Q: The target is the bacterial UPF0235 protein KF833_05700, possibly just one domain of it: MSVPPPCIRETAHGVDLILRVRPRASRNRIGPPEGDALAVWVTAPPVDAAANEAVLHLLAEALGRRRGDLALMKGATARRKVVRVAGLTGEQVLARLQPASPELDPAMGRAK

The starting design is a 63-residue helical minibinder: SLEELEEELDFLWGALSKLHKAEEALRKAGETRAARRVSRLIDEVQARFDEVGDREEAEIAAQ

Predicted complex (target, then binder):
């Protein structure tokens, strides 16, 4: 596993994910864990609470974490958001967000 | 530039958020005609947001 990209930042309190959010998408989707911001598509409208909860839920499912293990740290009213994930290392987060891991595909894992 | 696109998307996100809240409030107040006018503005601003977002994604992919 390579070093986590800038969008995955280890801190003393957990792992911070830097996000770029697209609301009112046709389906929930997480982009590749590359670059300075992780692309996240949610079907929710760009209403702060709805968009924020949709993002946190989607990431919790993708990371195999409970909703309570994630907190929105920044960007509650912005497209660019920072989410803190408890209980995982940056390397673990990077691995779980890889599209080549079919057992962990958040966009497809709940299709049925 | 990516910075300019990102800034525009931030402004449009804020505008959409406020428009959605206004539409909801108007519907709860029984102001159906006004709510429909706001809904049409949401559609217009959302279309612009999507256009700028597509340009941002294209620029990111080109890097």
């Amino acid at each position: 596993m390579s070093v986590p990209p800038p969008c995955i930042r280890e801190t003393a309190h957990g792992v911070d994910l830097i996000l770029r959010v697209r609301p009112r998408a046709s389906r929930n989707r997480i982009g590749p864990p590359e670059g300075d911001a992780l692309a996240v598509w949610v079907t929710a409208p760009p209403v702060d609470a709805a968009a924020n909860e949709a993002v946190l839920h989607l990431l919790a499912e993708a990371l195999g974490r409970r909703r309570g293990d994630l907190a929105l740290m920044k960007g509650a009213t912005a497209r660019r958001k920072v989410v803190r994930v408890a209980g995982l290392t940056g390397e673990q987060v990077l691995a779980r967000l890889q599209p080549a891991s079919p057992e962990l595909d958040p966009a497809m894992g709940r299709a049925k | 530039s990516l910075e300019e696109l990102e800034e525009e998307l931030d402004f449009l996100w804020g505008a959409l958020s406020k428009l959605h809240k206004a539409e909801e409030a108007l519907r709860k107040a029984g102001e159906t005609r006004a709510a429909r006018r706001v809904s049409r503005l949401i559609d217009e601003v959302q279309a612009r947001f999507d256009e700028v977002g597509d340009r941002e994604e294209a620029e990111i992919a080109a890097q």

What site does it cover?

A: A stretch of strands and loops where target R20, R22, R24, R79 and R80 offer positive charge, P23 and P46 a nonpolar surface, and nearby D48 a negative charge. Nothing here is measured: all structures and effects come from a prediction model. Each mutant is compared with the reference, the best design so far.

Q: Binder Q46, in helix 2, rests against target R24. What's Q46R likely to do to binding?

A: Likely diminish it greatly. No reliable pose emerges, perhaps because the new arginine repels R24.

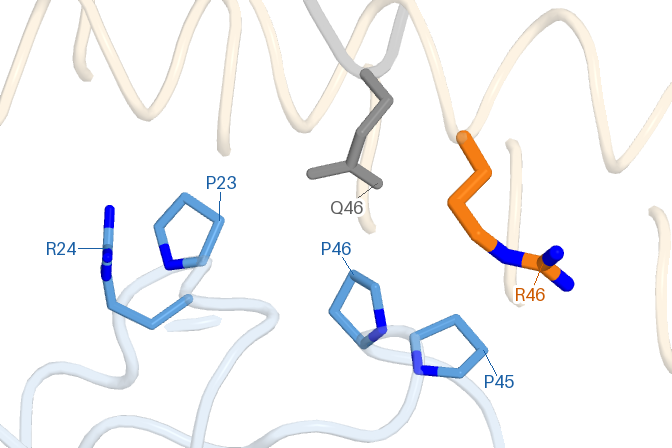
Q46R near target P23, R24 and P46, with the old side chain gray, the new one orange and target residues blue. Here and below, any dashes link polar atoms that lie close in one sampled model; the text follows the consensus of the predictions, so the two can differ.

Q: In helix 1, binder E6 pairs with target R80, and L9 lies against target R79. Does E6Q+L9Y retain, exceed or fall short of the reference's predicted binding?

A: It falls far short, with no dependable pose. Lost charge or tyrosine's bulk could be responsible; this mutant cannot separate them.

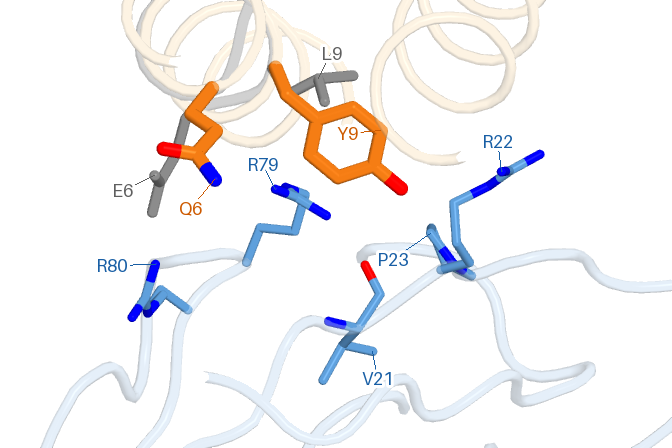
E6Q+L9Y overlaid on the reference pose, near target R79 and R80.

Q: Binder W13 nestles among target V21, P23, P46, A51, A78, R79 and K81. Is W13Q predicted to be beneficial, detrimental or neutral?

A: Severely detrimental, and the placement becomes uncertain. A smaller, polar glutamine probably cannot fill the hollow that the tryptophan ring occupies.

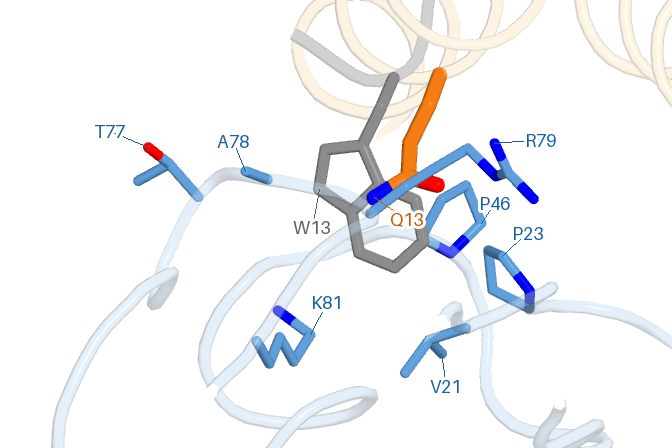
W13Q among target V21, P23, P46 and R79.

Q: Binder S17 hydrogen-bonds to target D48, while D50 grazes target R22. Does S17E+D50M leave predicted affinity intact?

A: No, it drops, and the pose is unresolved. Glutamate may repel D48, but the loss of an acid near R22 could also matter.

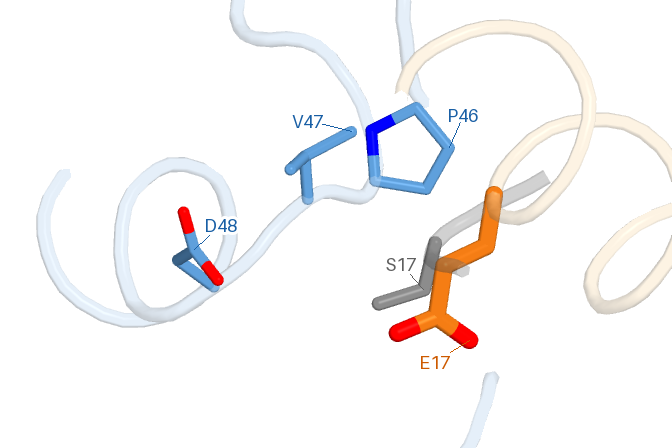
S17E near target P46, V47 and D48.

Q: Binder E6, S17, D50 and E57 meet target R80, D48, R22 and R20, respectively. How does predicted affinity change with E6L+S17F+D50Y+E57Y?

A: It falls steeply, without a convincing pose. Stripping acids from opposite the arginines while adding bulky rings is a plausible cause, though no single mutation can be blamed.

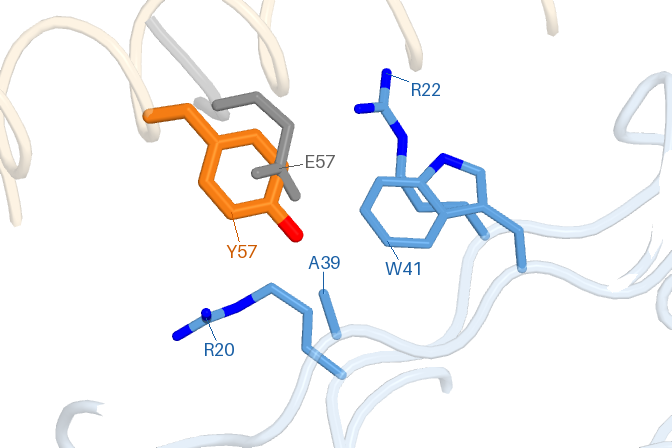
E57Y near target R20, R22 and W41.

Q: Binder H20 leans on target P46 and V47, and binder Q46 on target R24. Is H20Y+Q46F tolerated without loss of predicted affinity?

A: Yes, and it even improves, making this the reference. Y20 keeps histidine's contacts, adds target P45 and hydrogen-bonds to R24. Binder F46 covers target P23 and R24, and binder D50 now pairs with target R22. Aromatic faces probably suit these prolines, but the mutations share the credit.

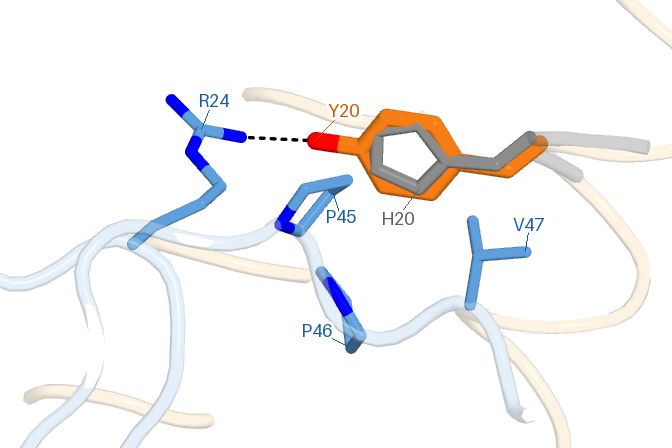
H20Y beside target R24, P45, P46 and V47.

Q: Binder Y20 has that bond to target R24 and packs along P45, P46 and V47; binder E56 pairs with target R79. What's Y20W+E56D likely to do to binding?

A: Likely diminish it sharply, leaving no trustworthy pose. Tryptophan lacks tyrosine's hydroxyl and aspartate has less reach than glutamate; either might matter.

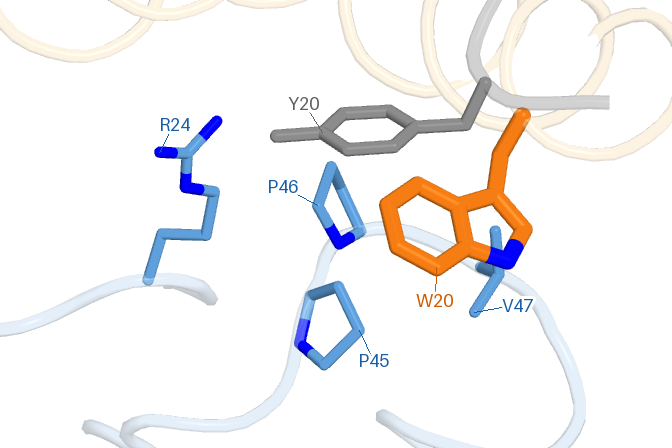
Y20W near target R24, P45 and P46.

Q: Binder F46 covers target P23 and R24, and binder E57 pairs with target R20. Does F46W+E57D retain, exceed or fall short of the reference's predicted binding?

A: It falls far short. W46 additionally reaches target P46, but D57 switches to target R22 and sits near the like-charged target E34. Binder D43 loses its salt bridge to R24, and D50 and D54 lose theirs to R22. The disrupted charge network seemingly outweighs the added packing, including binder D10 on target A78 and W13 on target T77.

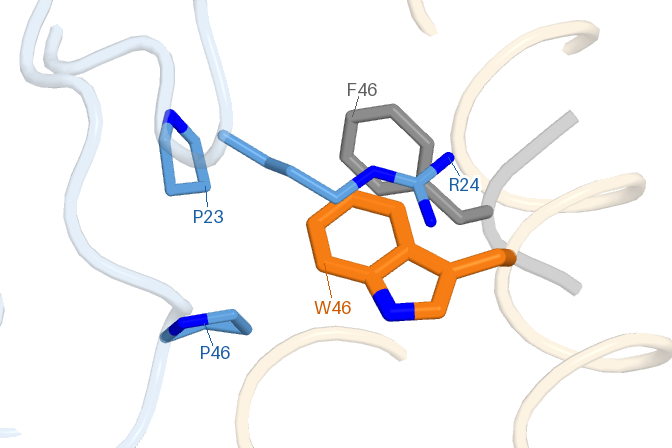
F46W beside target P23, R24 and P46.

Q: Binder G53, in helix 2, makes a backbone hydrogen bond to target R22. Which predicted label fits G53W: beneficial, detrimental or neutral?

A: Beneficial, and it becomes the reference. The ring lies across target R20, V21, R22, A39 and W41, probably burying strand surface that glycine leaves open. Binder D10 also gains a salt bridge to target R79.

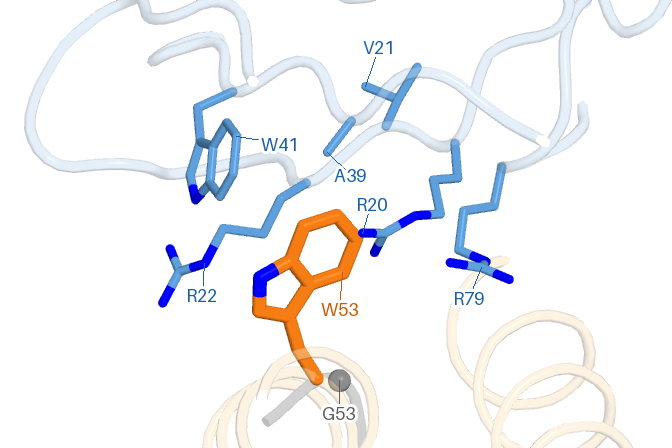
G53W against target R20, V21, R22, A39 and W41.

Q: Binder K21 forms a salt bridge with target D48. Does K21R leave predicted affinity intact?

A: Yes, it is about the same, so K21 stays. Arginine keeps the bridge, and binder Y20 settles against target R24. Either positive side chain seems to serve.

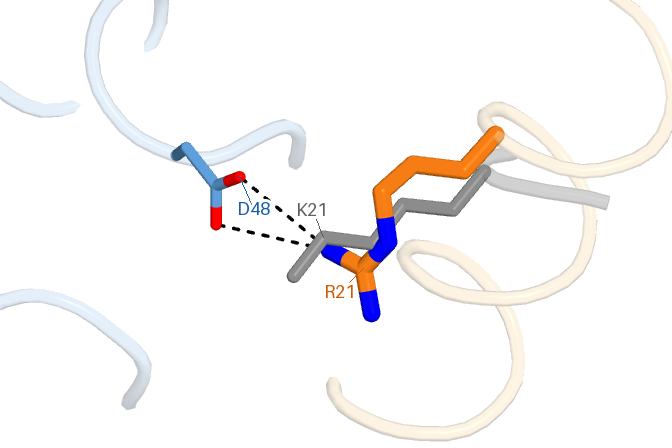
K21R beside target D48.

Q: Binder D50 pairs with target R22. How does predicted affinity change with D50E?

A: It rises, and this mutant becomes the reference. The salt bridge has the same partner, so the contacts alone don't explain the gain. Glutamate's longer reach or greater preference for helices may help.

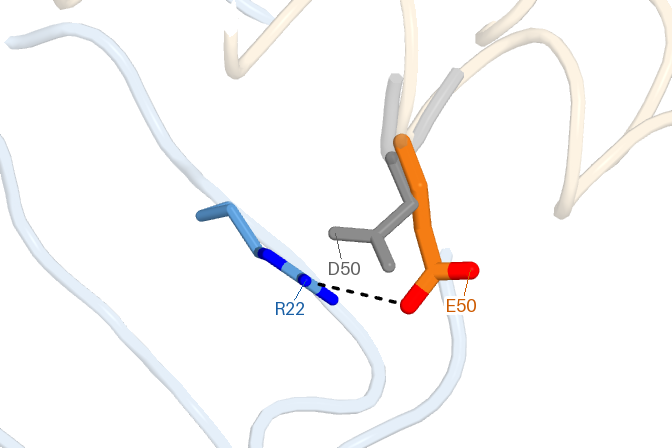
D50E beside target R22.

Q: Binder G14, in helix 1, has no steady target contact. Is G14H tolerated without loss of predicted affinity?

A: Yes, with affinity essentially unchanged, and the reference stands. Histidine finds no lasting partner either. Binder S17 loses its hydrogen bond to target D48, apparently at little cost.

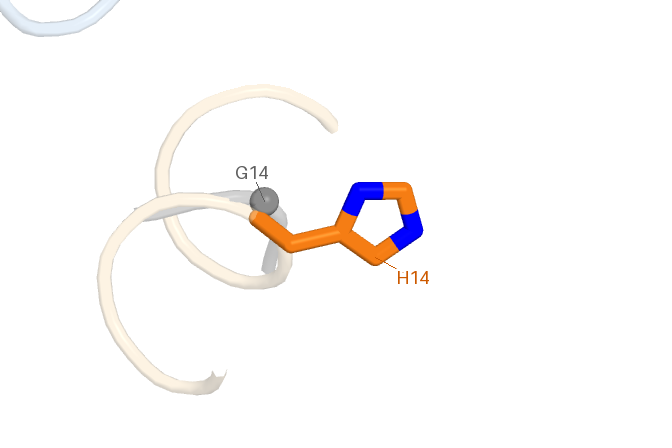
G14H, with no target residue close enough to draw.

Q: Binder E31 sits in a loop, without a consistent target contact. What's E31L likely to do to binding?

A: Likely nothing, and it isn't kept. Leucine also stays clear of the target, presumably why the change in chemistry matters so little.

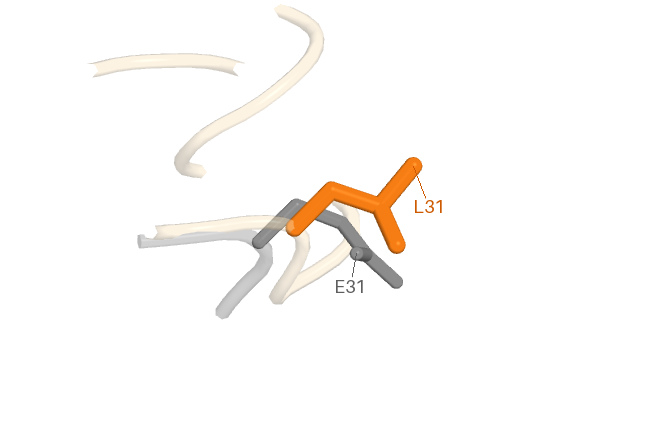
E31L, with no target residue within drawing range.

Q: Binder S17 hydrogen-bonds to target D48 and the backbone of target P46. Does S17A retain, exceed or fall short of the reference's predicted binding?

A: It retains it, and the reference is unchanged. Alanine only brushes P46, suggesting that serine's bonds add little net benefit.

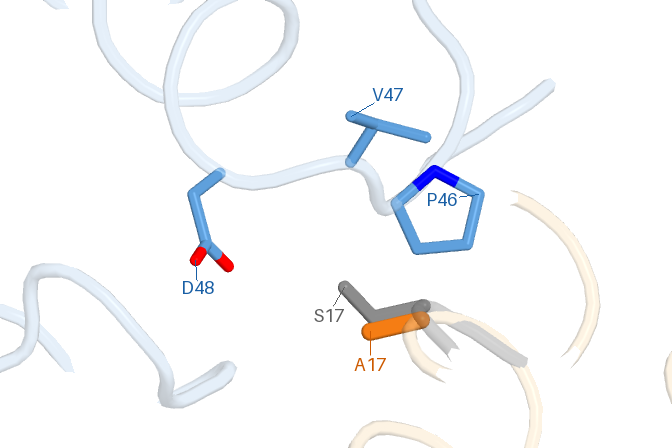
S17A near target P46, V47 and D48.

Q: Binder E6 pairs with target R80, S17 bonds to target P46 and D48, and neither G14 nor V52 steadily touches the target. Is E6M+G14H+S17N+V52A predicted to be beneficial, detrimental or neutral?

A: Beneficial, and all four enter the reference. M6 lies against R80, with a backbone hydrogen bond to target R79. N17 keeps serine's partners, while H14 and A52 remain out of contact. Binder D10 picks up a salt bridge to R80, perhaps replacing E6's, and binder E56 packs against target R20. G14H is neutral alone, and the others' contributions cannot be separated.

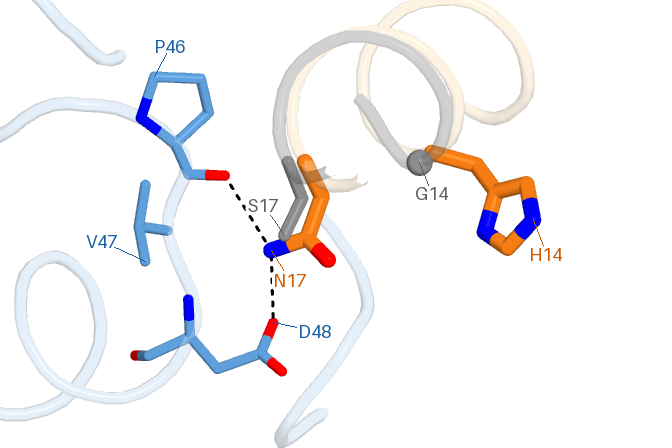
S17N and G14H, with target P46, V47 and D48.

Q: Binder L9 touches target R79, N17 bonds to target P46 and D48, E50 pairs with target R22, and E56 with target R20 and R79. Does L9I+N17Q+E50Y+E56K leave predicted affinity intact?

A: No, it drops heavily, and no pose is credible. Removing acids and placing lysine among arginines is a likely cause, though the other mutations may contribute.

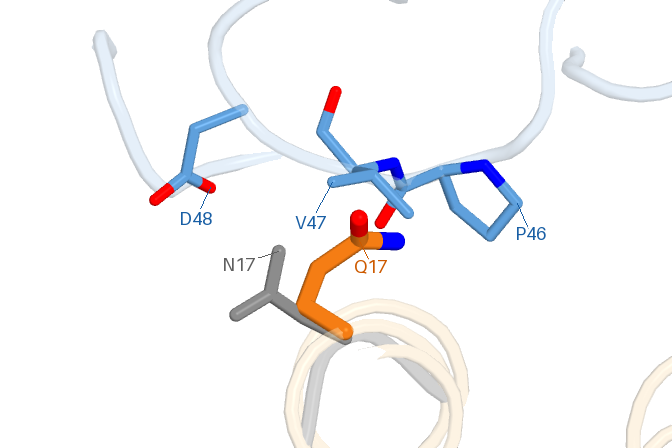
N17Q overlaid on the reference pose, near target P46, V47 and D48.

Q: Binder M6 contacts target R79 and R80, L16 rests on target P46, I42 skims target R24, and F46 covers target P23 and R24. How does predicted affinity change with M6W+L16V+I42W+F46D?

A: It falls a long way, with the placement in doubt. Valine and aspartate may leave the prolines poorly covered, or the tryptophans may crowd the interface.

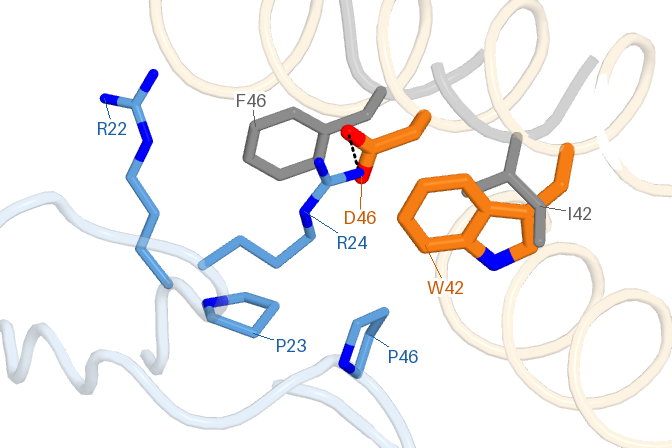
F46D and I42W near target R22, P23, R24 and P46.

Q: Which design comes out best overall?

A: The one carrying E6M+G14H+S17N+H20Y+Q46F+D50E+V52A+G53W. Its modelled interface is confident, and it is predicted to bind far better than the start: SLEELMEELDFLWHALNKLYKAEEALRKAGETRAARRVSRLIDEVFARFEEAWDREEAEIAAQ

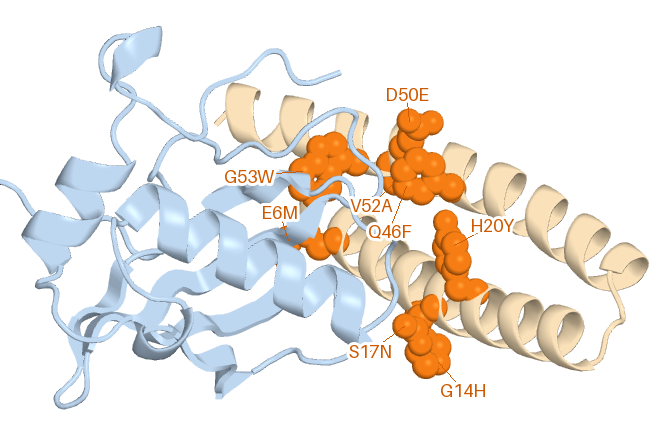
The final complex, with the target pale blue, the binder pale orange and side chains that differ from the start as orange spheres.

Q: What does this target want from a binder?

A: The predictions favor aromatic packing surrounded by acids. Binder W13 fills the hollow by target P23 and P46, and W53 covers the strand surface by target A39 and W41; single mutations support both. Binder Y20 and F46, favored as a pair, join L9, L16 and F49 in covering the prolines and arginine stems.

Around them, the favored design sets binder D10, D43, E50, E56 and E57 against the target's arginines, with glutamate preferred to aspartate at 50. Binder position 21 takes lysine or arginine opposite target D48. Serine, alanine or asparagine fits at 17, methionine at 6 works with its accompanying mutations, and 14 and 31 seem permissive.

The predictions argue against glutamine at binder position 13 and arginine at 46. Less certainly, since these changes come in combinations, they discourage shortening the acids at 56 and 57, putting lysine at 56, enlarging 20 or 46 to tryptophan, and placing glutamate or a bulky residue at 17.